Side-chain edits in a nanobody designed against an archaeal M67 family peptidase

A proline in a helix, contacted by several binder side chains at once, distinguished the binding site on the target, an M67 family peptidase from a Nitrososphaeria archaeon. The binder was a nanobody (VHH) of 113 residues. All structures and binding outcomes were computed predictions, and none was tested by experiment.

Target sequence: MVLKIKNEDLKKIINHCLESSPEECCGLLIGKKIQHEVIIERVKITKNIYPYDKRVGYVVDPLEYLEAEKEAEKEGLEVVGVYHSHIGSQPSPSMRDLEQAIPGYIYLILSVSYNLTFRAWIIEEEKKTFREEKIEII

Starting design: QVQLQESGGGLVQPGGSLRLSCAASGTTGFLNNVGWYRQAPGKERELVASIIGDIVIVYAESVEGRFTISRDNVKNTLYLQMNSLKPEDTAMYYCRDVYRRSWGQGTQVTVSS

Here is the predicted structure of the unmutated complex.
């Protein structure tokens, strides 16, 4: 499976995560799934409402999540994933990420450190593990 | 596959109270990302209250201070205690398990004199 994202949307995500540092940022990926592709049509910046140290955790606001679902449905789209940042650590999912992950969603994780890096992941429902997916910037 | 069944709805006067229940079956775990939603006639569905793991509870502004969400992981049951009910709380109430993408069938709450 391949994640396809426009350069302008990726820049929006990157700017959000840089502006939020040293707190983790999060948001929603809105688009569609076609065959072996997840195509991001737009991104929605959301609040990180994690009630503890936001430098090491995130929670997407469920009010914003529901609104995004309703808006996407009106456009013939869906929420297909979540993006969030890690501060000073690898762009790989943690155990907390696994526990809150929605099966079938793409998770775009950005590492804010010396170098900005990012990787895409999908949770495998049966194994409750993440698999890395390819990213194509379009 | 999880199945969700709401109960506890009914007709109540303004200022009254109701307690909704949502029983989960077909699962062996606790409900990790769950919530109550409602839809009034002619309106879109809205979030009422949500529990996200053991981390956070979120309420819609319109119900904060009046409604309380809770969960019994032993019984796999989600609750909504609704106090100081108002006519604008009239709606079909649904429970949802976001992780399993499952909705309940709904239970009607009607607040009128």

The proline, target Pro62, initially lay against binder Leu47 in the framework and Ser50, Ile52 and Val58 in CDR2, the second of the three binding loops. Other framework residues met target Leu66, Lys70 and Lys74, while CDR1 and CDR3 reached the target stretch from Glu99 to Tyr105. Each variant carried one binder edit, made on the best design so far and compared with it.

(1) Arg101Ile replaced a CDR3 arginine that hydrogen-bonded to the backbone of target Pro103, rested against target Tyr105 and lay near the like charge of target Lys33. This edit was predicted to worsen binding. The isoleucine only grazed target Glu69, so losing the arginine's contacts probably outweighed any relief from charge repulsion.

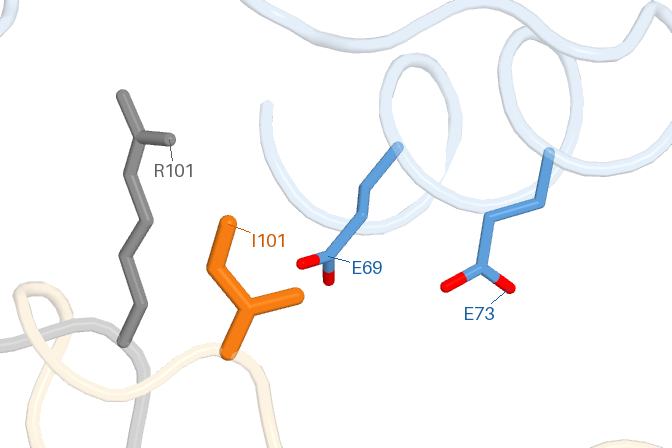
Arg101Ile, with the old binder laid onto the new pose, the old side chain in gray, the new one in orange, and target Glu69 and Glu73 in blue. The close-ups each come from a single predicted structure, whose polar contacts are dashed; the text follows the consensus of the predictions, so the two can differ.

(2) Val58Leu lengthened a CDR2 side chain that touched target Pro62. Its computed effect was to weaken binding. The leucine met target Leu63 instead, the binder shifted, and binder Ser50 and Ile52 both lost contact with the proline. The extra carbon apparently did not fit the original arrangement.

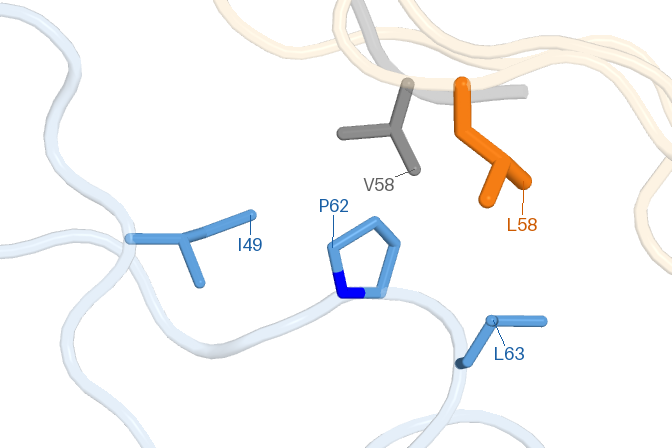
Val58Leu beside target Ile49, Pro62 and Leu63.

(3) Ile52Val removed one carbon from a CDR2 residue lying against target Val59 and Pro62. The edit compromised predicted affinity. Valine kept both partners, so the contacts did not explain the loss, although a shorter side chain may have filled the space less completely.

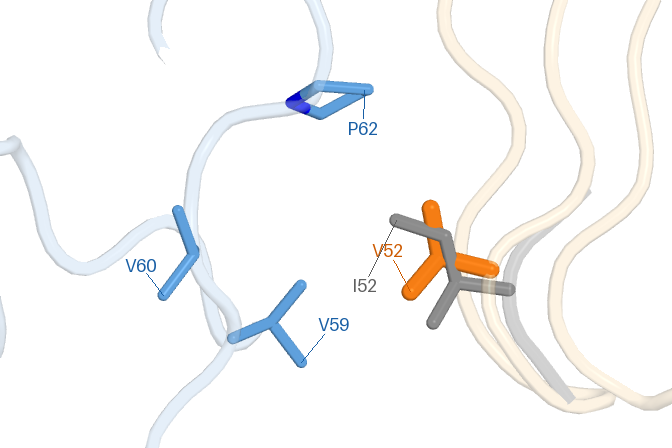
Ile52Val with target Val59, Val60 and Pro62.

(4) Ser50Trp put a large aromatic ring in place of the small CDR2 serine next to target Pro62. Owing to this edit, the modelled complex weakened greatly. The binder could not be placed reliably, leaving no contacts to interpret. Tryptophan was probably too bulky for the space beside the proline.

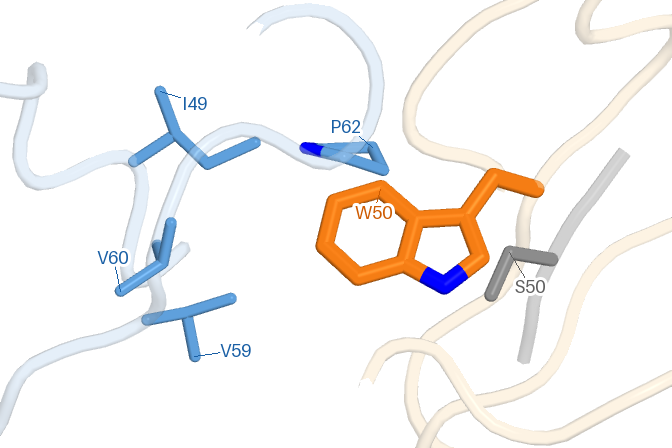
Ser50Trp with target Ile49, Val59, Val60 and Pro62.

(5) Ser50Ile exchanged the same serine at target Pro62 for a branched hydrophobic residue. This variant was predicted to be the weaker binder. Isoleucine still touched the proline, but binder Tyr99 traded target Ala101 and Pro103 for Tyr65 and Ile102. Even moderate bulk here may have disturbed the fit elsewhere.

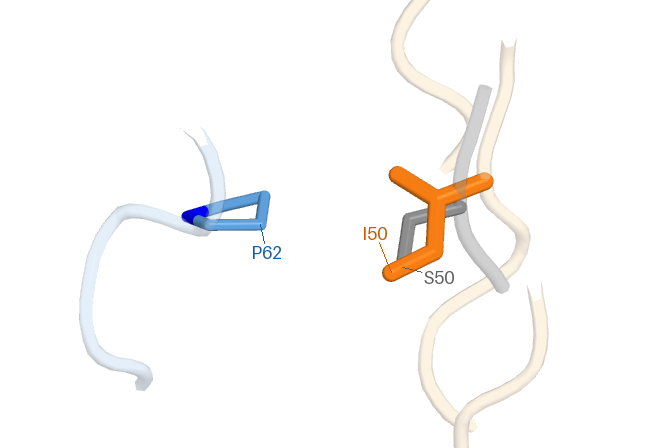
Ser50Ile beside target Pro62.

(6) Ile52Trp enlarged the residue that contacted target Val59 and Pro62. The variant was expected to bind more weakly, and the starting design remained the best design so far. Tryptophan kept both contacts, reached target Tyr65 and hydrogen-bonded to the backbone of target Val60. These gains did not account for the outcome. Taken with the valine result, it suggested that isoleucine's size and shape suited this position.

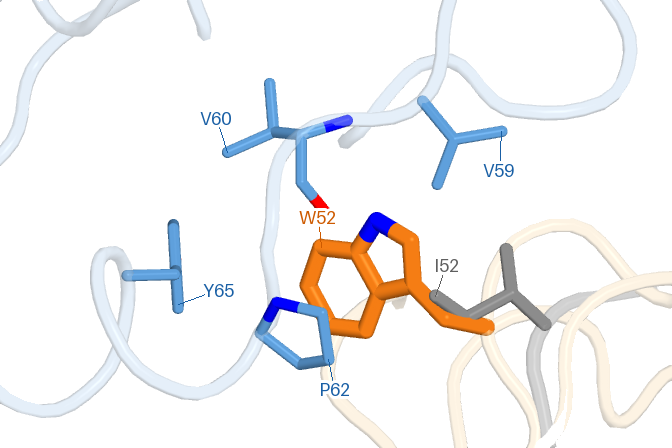
Ile52Trp with target Val59, Val60, Pro62 and Tyr65.

(7) Asn33Trp changed a CDR1 asparagine that had no consistent contact with the target. This edit was predicted to improve binding and was carried forward. The tryptophan lay against target Pro62, Tyr65 and Ile102. Its broad ring probably covered a hydrophobic surface, spanning the helix and a neighbouring loop, that asparagine had left unused.

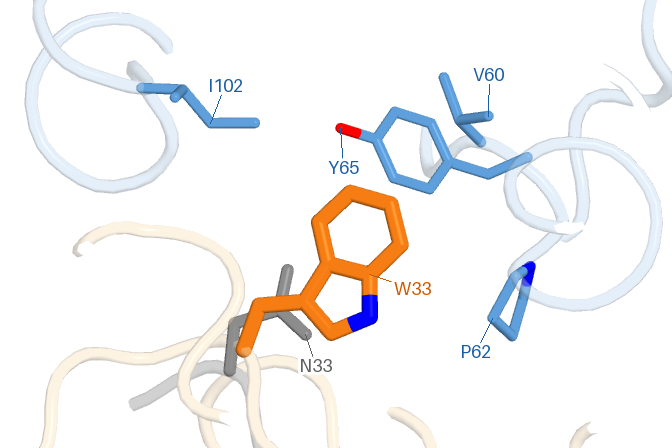
Asn33Trp with target Val60, Pro62, Tyr65 and Ile102.

(8) Ser50Gly, made on the design now carrying Trp33, removed the side chain that touched target Pro62. Its computed effect was to weaken binding sharply. Glycine made no lasting contact with the target. Since larger residues had also fared worse, serine seemed to offer enough volume to meet the proline without crowding it. Glycine may also have loosened the backbone.

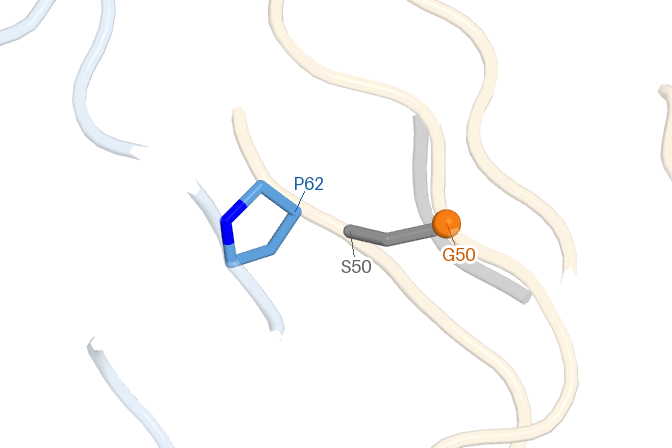
Ser50Gly beside target Pro62.

(9) Trp33Ile replaced the ring lying against target Pro62, Tyr65 and Ile102 with a smaller aliphatic group. The edit lowered predicted affinity. Isoleucine only brushed target Val59 and Pro62, and the binder moved, drawing its Ser50 and Ile52 away from the proline. Hydrophobic character without the ring's reach appeared insufficient.

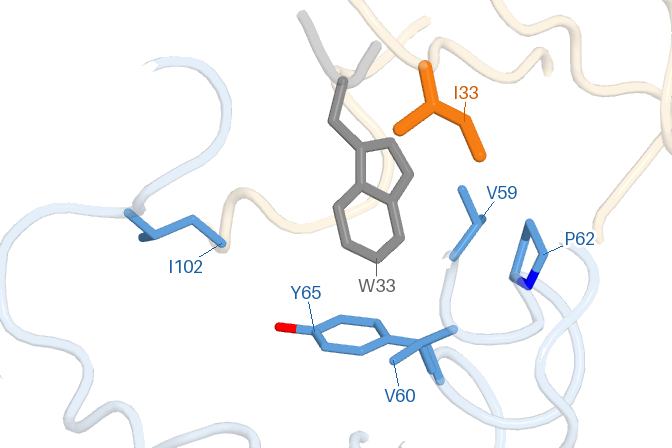
Trp33Ile with target Val59, Val60, Pro62, Tyr65 and Ile102.

(10) Val56Glu introduced a negative charge where a CDR2 valine contacted target Pro51 and Val59. With this edit, the modelled complex became much weaker. Glutamate kept the contact with target Pro51 but lost Val59. Placing a carboxylate against this nonpolar patch probably stripped it of water without supplying a compensating partner.

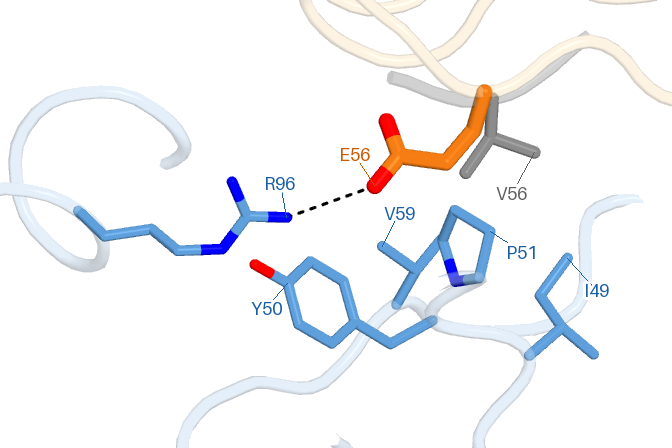
Val56Glu with target Ile49, Tyr50, Pro51, Val59 and Arg96.

(11) Gly53Asn added a polar side chain at a CDR2 position with no regular target contact. The variant was predicted to be neither clearly stronger nor weaker, and glycine was retained. Asparagine hydrogen-bonded to target Gln100, while binder Trp33 lost contact with target Ile102. The changes may have offset each other, or the new bond may have offered little over bonding to water.

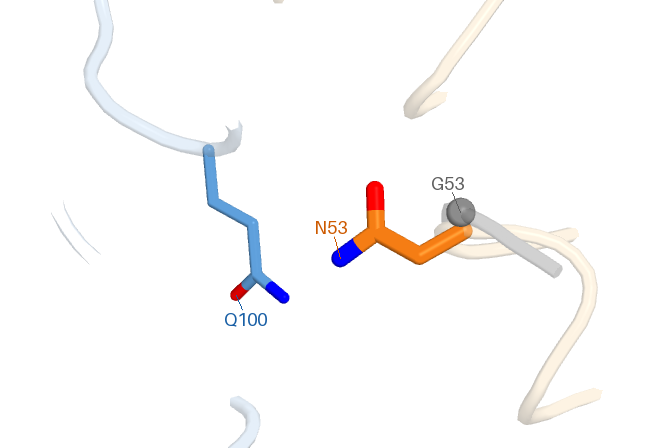
Gly53Asn beside target Gln100.

(12) Val58Leu again lengthened the valine at target Pro62, this time with binder Trp33 present. Against the best design so far, the variant was expected to bind far more weakly. No dependable binding arrangement emerged. Losses in both backgrounds suggested that leucine itself fitted this position poorly.

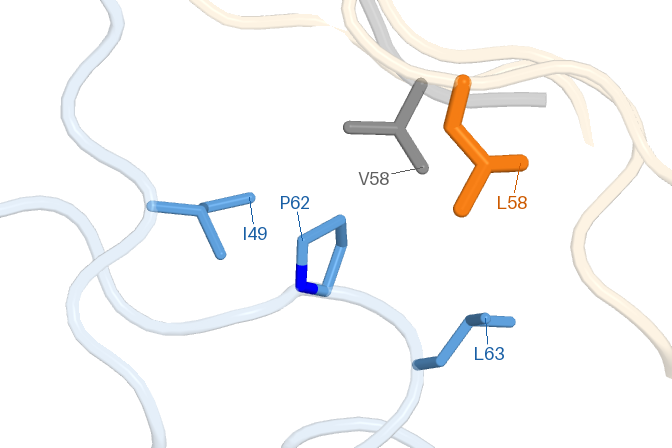
Val58Leu with target Ile49, Pro62 and Leu63.

(13) Trp33Val substituted a short branched residue for the ring that spanned target Pro62, Tyr65 and Ile102. This edit was predicted to worsen binding. Valine touched only target Val59, the binder shifted, and its Ile52 left target Val59 and Pro62. As with isoleucine at this position, the movement suggested that the large ring helped seat CDR2.

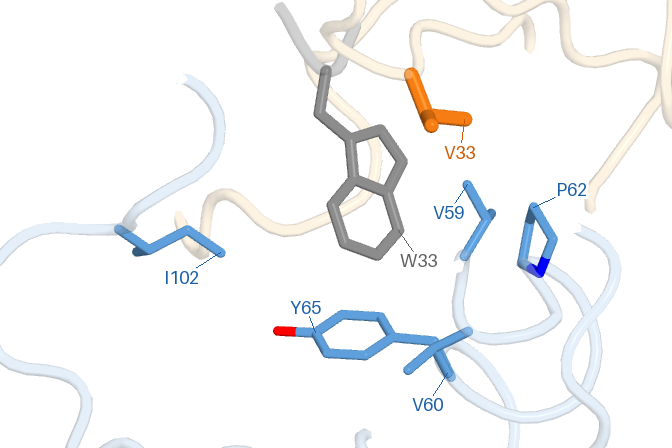
Trp33Val with target Val59, Val60, Pro62, Tyr65 and Ile102.

(14) Tyr99Gln changed a CDR3 tyrosine that, in the best design so far, contacted target Gln100 and Ile102 and hydrogen-bonded to the backbone of the former. Its computed effect was to strengthen binding, and the edit was kept alongside Trp33. Glutamine stayed against target Gln100 and hydrogen-bonded to the backbones of target Glu99 and Ala101, although binder Trp33 lost target Ile102. The flexible amide probably matched these backbone groups better than the rigid phenol had.

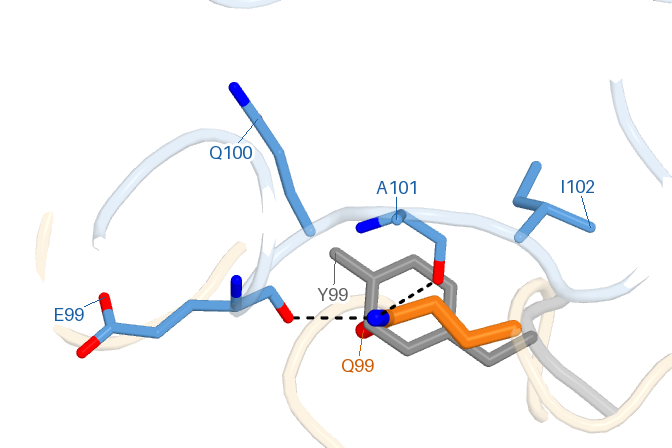
Tyr99Gln with target Glu99, Gln100, Ala101 and Ile102.

(15) Ile52Lys placed a positive charge where isoleucine lay against target Val59 and Pro62. The edit severely compromised predicted affinity. Lysine lost both contacts and met target Gln100 instead. Its charged end probably favored polar surroundings, leaving the hydrophobic patch that valine and tryptophan had at least still touched.

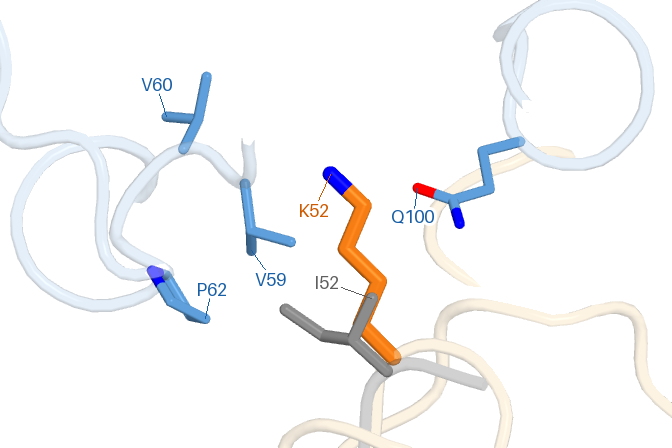
Ile52Lys with target Val59, Val60, Pro62 and Gln100.

(16) Gly53Leu added a hydrophobic side chain where glycine had no persistent target contact. Owing to this edit, the modelled complex strengthened, and the leucine was kept. It lay against target Arg96, Glu99 and Gln100, while binder Trp33 regained target Ile102 and binder Val56 reached target Ile49. Leucine probably packed on the carbon stems of these long polar side chains, which would explain its advantage over both glycine and asparagine.

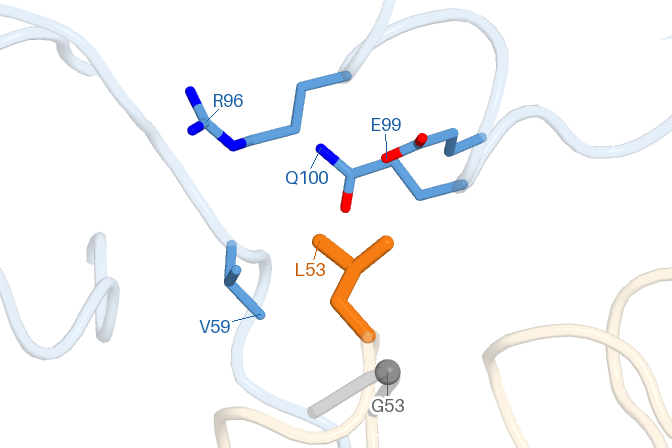
Gly53Leu with target Val59, Arg96, Glu99 and Gln100.

The overall best design combined Asn33Trp, Gly53Leu and Tyr99Gln. Its interface was modelled with confidence, and it was predicted to bind far better than the starting design.

Final design: QVQLQESGGGLVQPGGSLRLSCAASGTTGFLNWVGWYRQAPGKERELVASIILDIVIVYAESVEGRFTISRDNVKNTLYLQMNSLKPEDTAMYYCRDVQRRSWGQGTQVTVSS

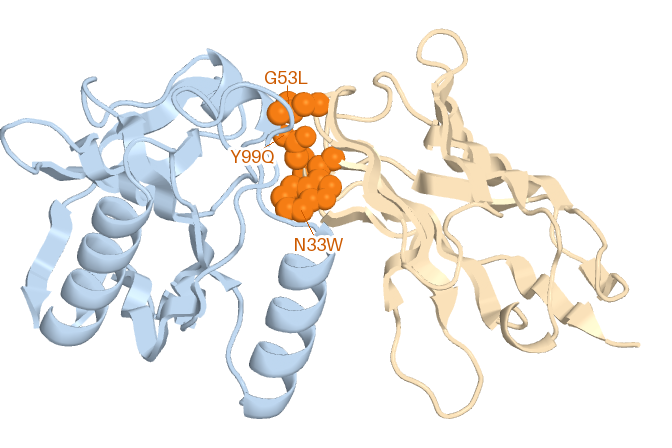
The whole final complex, with the target in pale blue, the binder in pale orange and the side chains from Asn33Trp, Gly53Leu and Tyr99Gln as orange spheres.

The predictions favored a closely fitted, largely hydrophobic surface around target Pro62. On the binder, this meant a large aromatic ring at position 33, a small serine at 50, isoleucine at 52, and valines at 56 and 58. Toward target residues 96 to 105, they favored leucine at binder position 53 for side-chain packing, with glutamine at 99 and arginine at 101 for hydrogen bonds to the target backbone. Salt bridges from binder Glu44 to target Lys70 and Lys74, and from binder Arg96 to target Glu69, were present in both the starting and final designs, but no edit tested them.

The predictions disfavored charge at binder positions 52 and 56, smaller aliphatic residues at 33, isoleucine at 101, lengthening at 58, and resizing in either direction at 50 or 52. The computed gains came from placing hydrophobic side chains at unengaged positions and from pairing an amide with the target backbone, while the residues that had surrounded the proline from the start were left unchanged.